# Designing a nanobody against a DUF6434 protein

The target was a DUF6434 domain-containing protein from Actinomycetes: MDTGTRETRPPIATVRTGVELRRWYWLRTELAELAGVLGLPRGGSKEQLLERVAAVLDGAPPPAQAPRRAVGAQLEEPVGPGTVIPPGQRCGQVLRRFFTAQIGPHFRFDEHMREFVAHGTGRTFGEAVQHWYRTRDAPAGPIGQQFEYNRFTRAWFTEHPGGSQAECRAAWQRHRARPVDQRPPVRGGGGAQGAR

The starting nanobody, numbered sequentially like the target, was: QVKLQESGGGLVQPGGSLRLSCASSVPVSSLIFMGWYRQAPGKQRELVAGIIFNGWANYADSVKGRFTISRDDAKNTVFLQMNSLTTEDTAVYYCNAPDVEGGEFESYWGQGTQVTVSS

The predicted pose of the binder on its target:
Amino acid sequence: MDTGTRETRPPIATVRTGVELRRWYWLRTELAELAGVLGLPRGGSKEQLLERVAAVLDGAPPPAQAPRRAVGAQLEEPVGPGTVIPPGQRCGQVLRRFFTAQIGPHFRFDEHMREFVAHGTGRTFGEAVQHWYRTRDAPAGPIGQQFEYNRFTRAWFTEHPGGSQAECRAAWQRHRARPVDQRPPVRGGGGAQGAR
Amino acid sequence: QVKLQESGGGLVQPGGSLRLSCASSVPVSSLIFMGWYRQAPGKQRELVAGIIFNGWANYADSVKGRFTISRDDAKNTVFLQMNSLTTEDTAVYYCNAPDVEGGEFESYWGQGTQVTVSS
Repeated sequence: MDTGTRETRPPIATVRTGVELRRWYWLRTELAELAGVLGLPRGGSKEQLLERVAAVLDGAPPPAQAPRRAVGAQLEEPVGPGTVIPPGQRCGQVLRRFFTAQIGPHFRFDEHMREFVAHGTGRTFGEAVQHWYRTRDAPAGPIGQQFEYNRFTRAWFTEHPGGSQAECRAAWQRHRARPVDQRPPVRGGGGAQGAR
Repeated sequence: QVKLQESGGGLVQPGGSLRLSCASSVPVSSLIFMGWYRQAPGKQRELVAGIIFNGWANYADSVKGRFTISRDDAKNTVFLQMNSLTTEDTAVYYCNAPDVEGGEFESYWGQGTQVTVSS
């Protein structure tokens, strides 16, 4: 059955301008695929990919990339959210200290995190932190997406008392599939953002 | 479906020039991307140069300043001008265009044209 009432996200393959690209929520993997199709580097954060692809779709040169590091050795301190995962990076003490500082003392490398580091060459450690939250029982995503999800969830349950978590998740997926400029405001987010 | 036909390969001495052509069965202006790739014996295929629908062009570091990709919409053809050739440029050169109709990417490849740089 046709959804009928709201514009839905087009296939990324049909997007031809940076304006249209920025209207929609895309997965990093979708942006990386489009970048690859356009002959652009597939590495970097979601934000870096978005800027790169959008610039090129608009006929502008892509933003300058951080210098590539030809590194066979393991990373040394300091490591930040913008640091790119080099090939062959192991889950050692440098990374443990970084993730513990970013996530908290309960951080442990599990299979999800080991796999992300092993196969995530070219992605950032900020994306790895997002992957941690995505693979827990709690909702996962970038810090900004986490706040948006929390605001959406509070508003949804206020408007749907007795609704289930599964129903809320389905509504969230529909919400984030809509263009950013056509999403209804998410209620309940006043000045008290960031509290748990 | 996109059909691509390469031409213009051949034998050339180091320092020489060649111009490759890739003719398309559909308007080249309708393709999101057209790329020239090359594959030397025993090596993986690599992107050499690409051009997108709006004319923006991208080059591999190894060919920057020597190769120029261009598009002629009236002739429905993409060209690769190759100058200052070296023996490391010896390869089969392929034209490629992804199909973006129908919401999924599919790659269409030409048959390839041999470029041999030898003294």

All structures and binding outcomes here were predicted by a computer model, not measured.

## The aromatic side chains of the binding loops

The first step made two changes in the binder's CDR2, I52V and W56Y. Per the model, binding moved sharply upward from the starting design. Binder I52 had rested against target L38 and V56, while the smaller valine kept only L38. Binder W56 had touched target L40, V56 and P62; the tyrosine left L40 and added A60 and P61. Binder N58 also lost its hydrogen bond to the backbone of target G39. A tyrosine ring may fit this proline-containing loop well, though the two changes shared the credit. Both were carried forward in the running best.

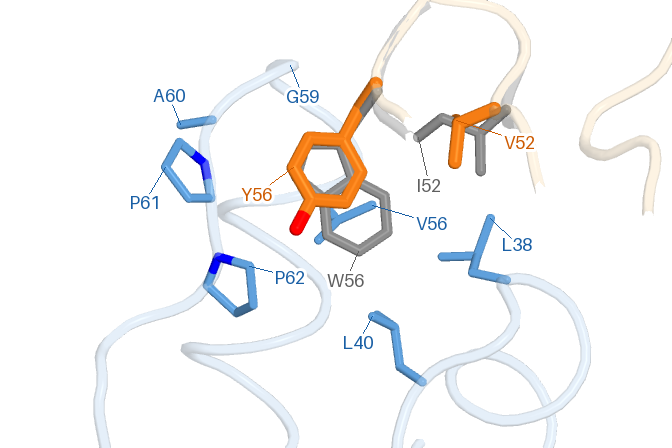
W56Y and I52V, with old side chains in gray, new ones in orange, and target residues including L38, V56, A60, P61 and P62 in blue. These views use one predicted model apiece and draw its polar contacts as dashes; a bond that most other predictions lack is treated as absent in the text.

The next step combined F33M in CDR1 with F53D in CDR2. The pair was predicted to be strongly affinity-reducing. Binder F33 had covered target V37, L38 and G39, and binder F53 had lain against target R16. The model could not place the variant reliably, so its new contacts were unknown. Removing both rings plausibly cost too much nonpolar surface.

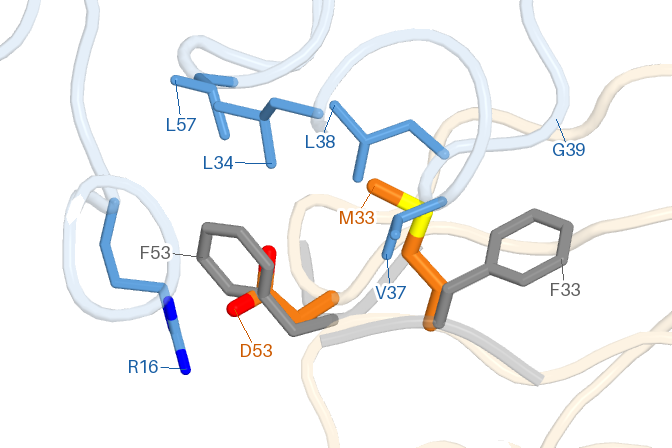
F33M and F53D laid onto the earlier design's pose, near target R16, V37, L38, G39 and L57.

The variant with F33V and the CDR3 change G103V was a weaker predicted binder than the running best. Binder V33 still reached target V37 and L38, but not G39, and position 103 lost its faint contact with target P11 and A13. Elsewhere, binder I32 traded target L38 for A13 and L57, the backbone of binder S30 gained a hydrogen bond to target R16, and binder Y56 left target A60 and P61. These scattered shifts suggested that the nanobody had settled differently on the site.

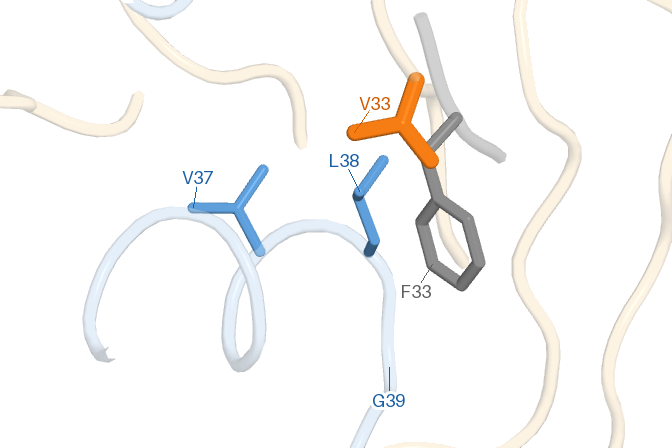
F33V beside target V37, L38 and G39.

Another step paired F53S with F105L in CDR3. Modelled binding fell far below that of the running best. Binder F53 had met target R16, while binder F105 had sat against the helical target residues A13, E33, L34 and V37. No dependable arrangement emerged for the variant. Serine and leucine may have been too small to replace the rings, but their effects could not be separated.

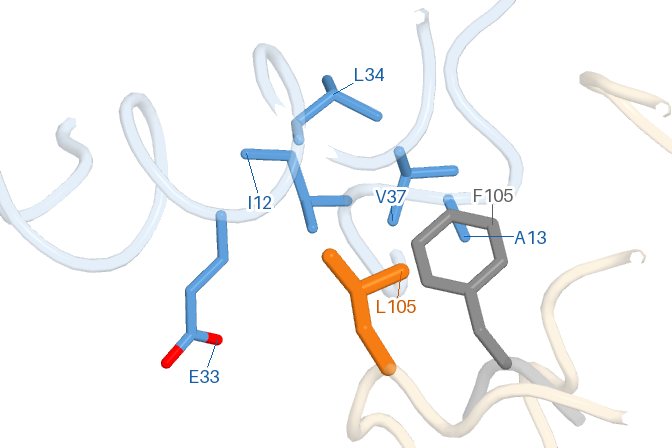
F105L among target I12, A13, E33, L34 and V37.

## Around target L38 and along CDR3

N58G in CDR2 and E101R in CDR3 were together computed to be affinity-neutral. In the running best, binder N58 formed a hydrogen bond to the backbone of target L38, whereas glycine made no lasting contact. Neither side chain at binder position 101 engaged the target consistently. The hydrogen bond therefore seemed dispensable. Neither change was kept.

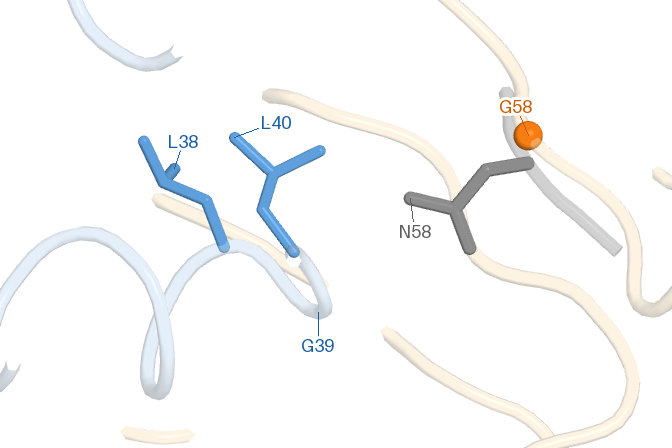
N58G near target L38, G39 and L40.

The variant carrying I32L in CDR1 and G103R was expected to bind more weakly than the running best. Binder L32 retained the isoleucine's contacts with target R16 and L38 and added V37. At binder position 103, a glycine that grazed target P11 and A13 became an arginine close to target R9. Repulsion between these positive charges was a plausible cause, although the leucine's different branching might also have mattered.

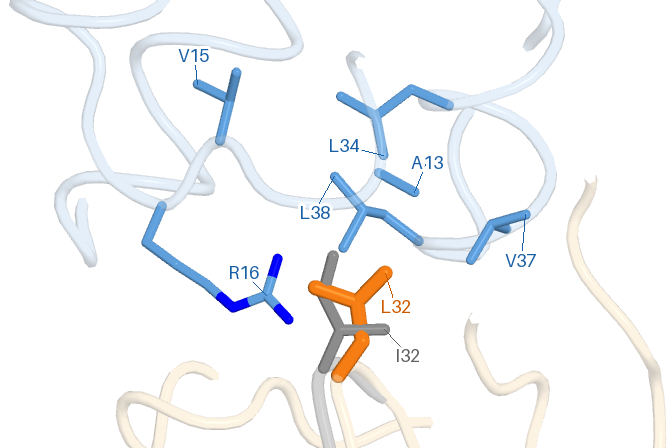
I32L with nearby target residues, including R16, V37 and L38.

After G103S and F105E, predicted binding moved steeply downward. Binder G103 had only brushed target P11 and A13, while binder F105 had nestled against target A13, E33, L34 and V37. The variant had no trustworthy placement. A likely difficulty was that glutamate brought a negative charge to a mostly nonpolar patch that already included the acidic target E33.

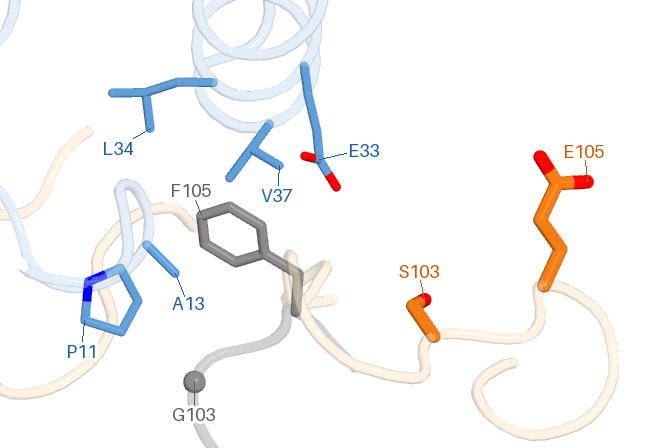
F105E and G103S laid onto the earlier design's pose, with target P11, A13, E33, L34 and V37.

The single CDR3 change E104R was predicted to be affinity-enhancing. It reversed a charge, but neither the glutamate nor the arginine held a stable contact with the target, so the contacts did not explain the gain. E104R joined I52V and W56Y in the running best.

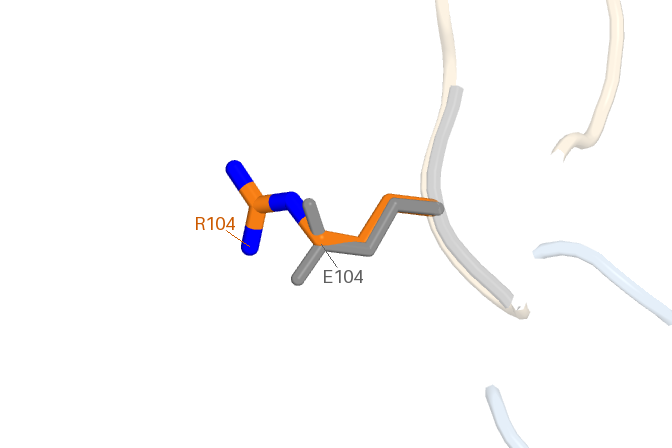
E104R, with no target residue close enough to be drawn.

## The target's proline loop and neighboring helices

The Y56N variant was, in the model, a far weaker binder than the running best. Binder Y56 had stretched across target V56, G59, A60, P61 and P62. Asparagine replaced all of that with a hydrogen bond to the backbone of target A60. Because this change came alone, it offered good evidence that the loop favored a broad ring over a small polar side chain.

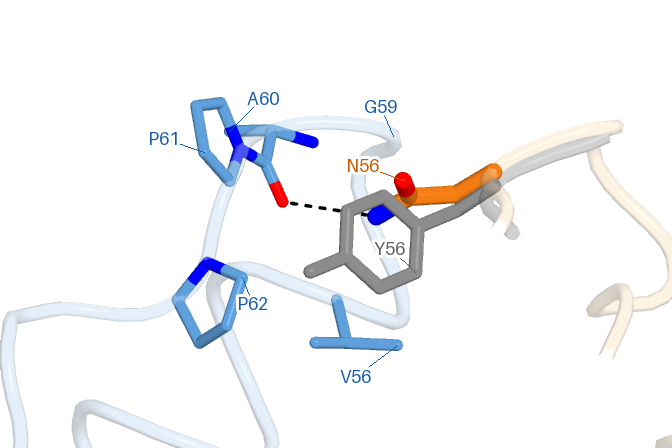
Y56N beside target V56, G59, A60, P61 and P62.

With F33W and F105Y, computed binding dropped greatly relative to the running best. Binder W33 kept target L38 but lost V37 and G39. Binder Y105 kept target A13, L34 and V37 but lost E33. Both replacements were larger yet touched less of the target, suggesting that shape mattered as well as aromatic character at one or both sites.

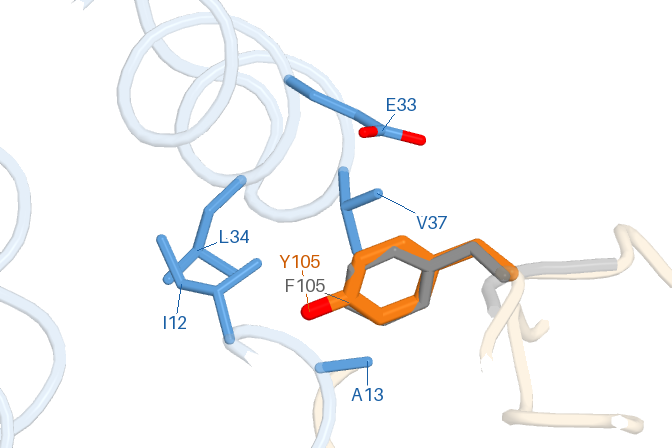
F105Y among target I12, A13, E33, L34 and V37.

A57T in CDR2 was modelled as affinity-neutral. Neither alanine nor threonine made persistent contact with the target, consistent with a position that had room for a slightly larger, more polar side chain. The running best stayed as it was.

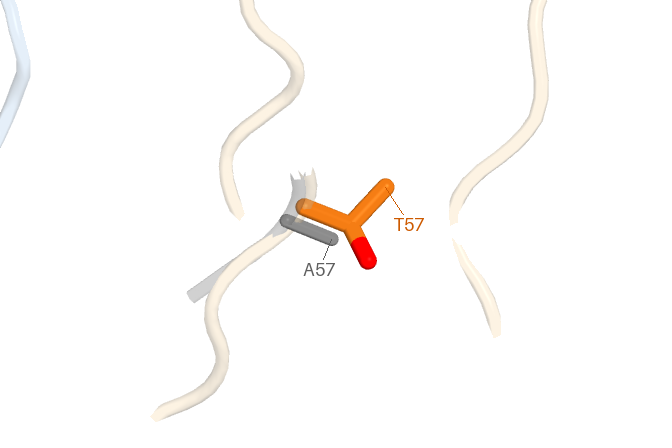
A57T, with no target residue near enough to appear.

The variant combining A57T with P98T in CDR3 was a stronger predicted binder than the running best. Binder position 57 still had no regular contact, and binder T98 leaned on target V37 as the proline had. Since A57T alone had been neutral, the gain probably came from P98T, by itself or in combination. The contacts offered no explanation, though replacing proline might have let the loop relax. Both changes entered the running best.

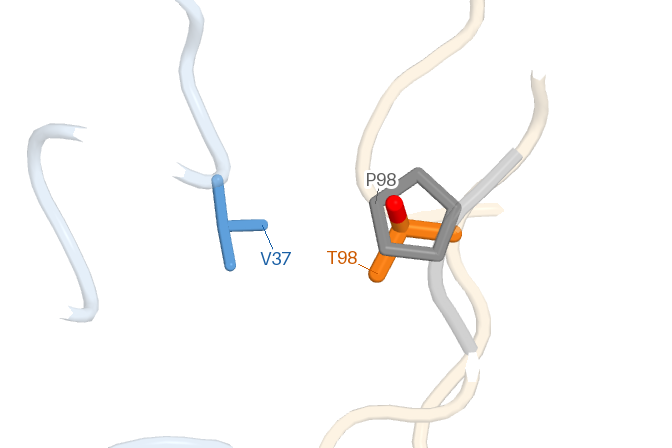
P98T next to target V37.

## Target R16 and the surface facing CDR3

Per the model, F53D with R104Q moved binding downward. Binder F53 had been lying against target R16 and L57, and the aspartate instead formed a salt bridge with R16. Binder position 104 only skimmed target A13 before and after, and binder I32 lost contact with target L38. The charge pair may have been a poor trade for the ring's packing, but the step also removed the previously favorable binder R104, so neither change could take the blame alone.

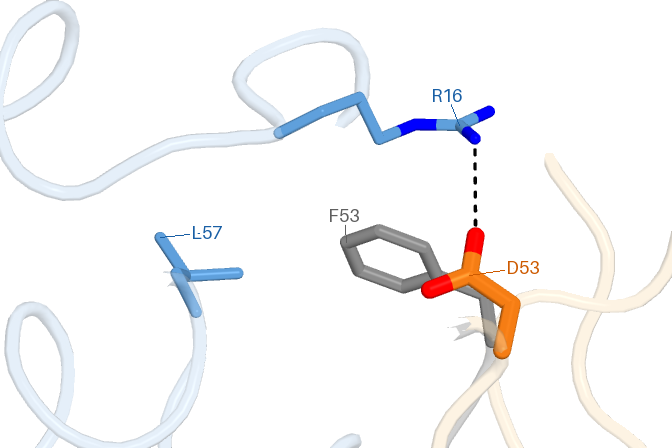
F53D beside target R16 and L57.

G103P with F105L was predicted to be affinity-reducing. Binder G103 had lightly touched target P11, A13 and T14, while the proline settled against P11. Binder L105 held on to target A13 and V37 but gave up the phenylalanine's contacts with target E33 and L34. Leucine probably filled this helical patch less completely, and proline may also have constrained the loop.

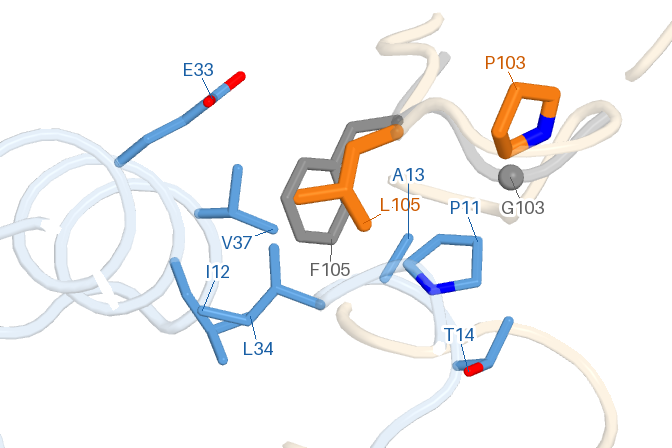
F105L and G103P with target residues including P11, A13, E33, L34 and V37.

The E101P variant was about the same as the running best in predicted binding. Neither residue had a sustained contact with the target, and the loop apparently tolerated both the lost charge and the stiffer backbone. The change was not retained.

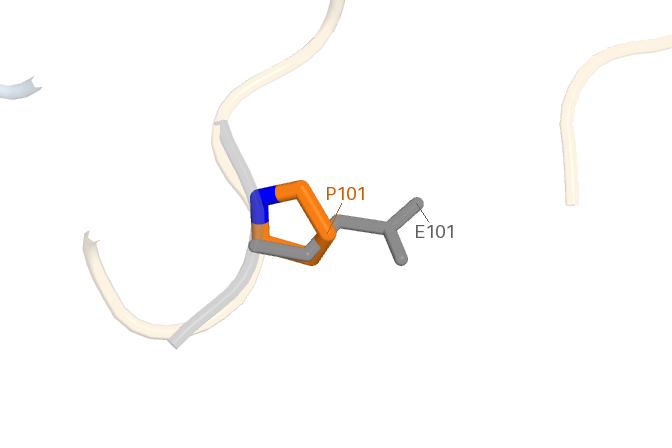
E101P, with no target residue within drawing distance.

## The whole interface

The best design overall carried I52V, W56Y, A57T, P98T and E104R. It was predicted to bind far better than the starting nanobody, and its interface was modelled with confidence.

Its sequence was: QVKLQESGGGLVQPGGSLRLSCASSVPVSSLIFMGWYRQAPGKQRELVAGIVFNGYTNYADSVKGRFTISRDDAKNTVFLQMNSLTTEDTAVYYCNATDVEGGRFESYWGQGTQVTVSS

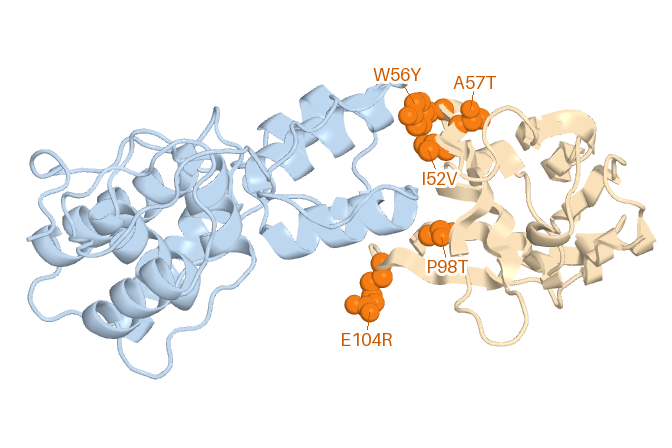
The whole final complex, with the target in pale blue, the binder in pale orange, and side chains that differ from the start as orange spheres.

The predictions favored a binder that covered the target's nonpolar helical surface and adjoining loops with well-fitted rings. The clearest case was tyrosine at binder position 56, along the target stretch from V56 to P61, accompanied by binder V52 on target L38. Phenylalanine was favored at binder position 33 over target V37, L38 and G39, at position 53 against target R16 and L57, and at position 105 against target A13, E33, L34 and V37. Every variant that replaced one of these phenylalanines fared worse, although each carried a second change.

Around the rings, binder I32, L47 and V100 supplied further packing, and binder N54 hydrogen-bonded to the backbone of target V56 and L57. The model also preferred threonine at binder position 98, tested alongside T57, and arginine at 104, for reasons the contacts left open. Binder positions 57, 58 and 101 tolerated the changes tried.

The predictions argued against trading ring packing for a hydrogen bond or salt bridge, and against shrinking or enlarging the phenylalanines. They also favored keeping binder G103, though it was never changed alone, and avoiding like charges near target R9 and E33.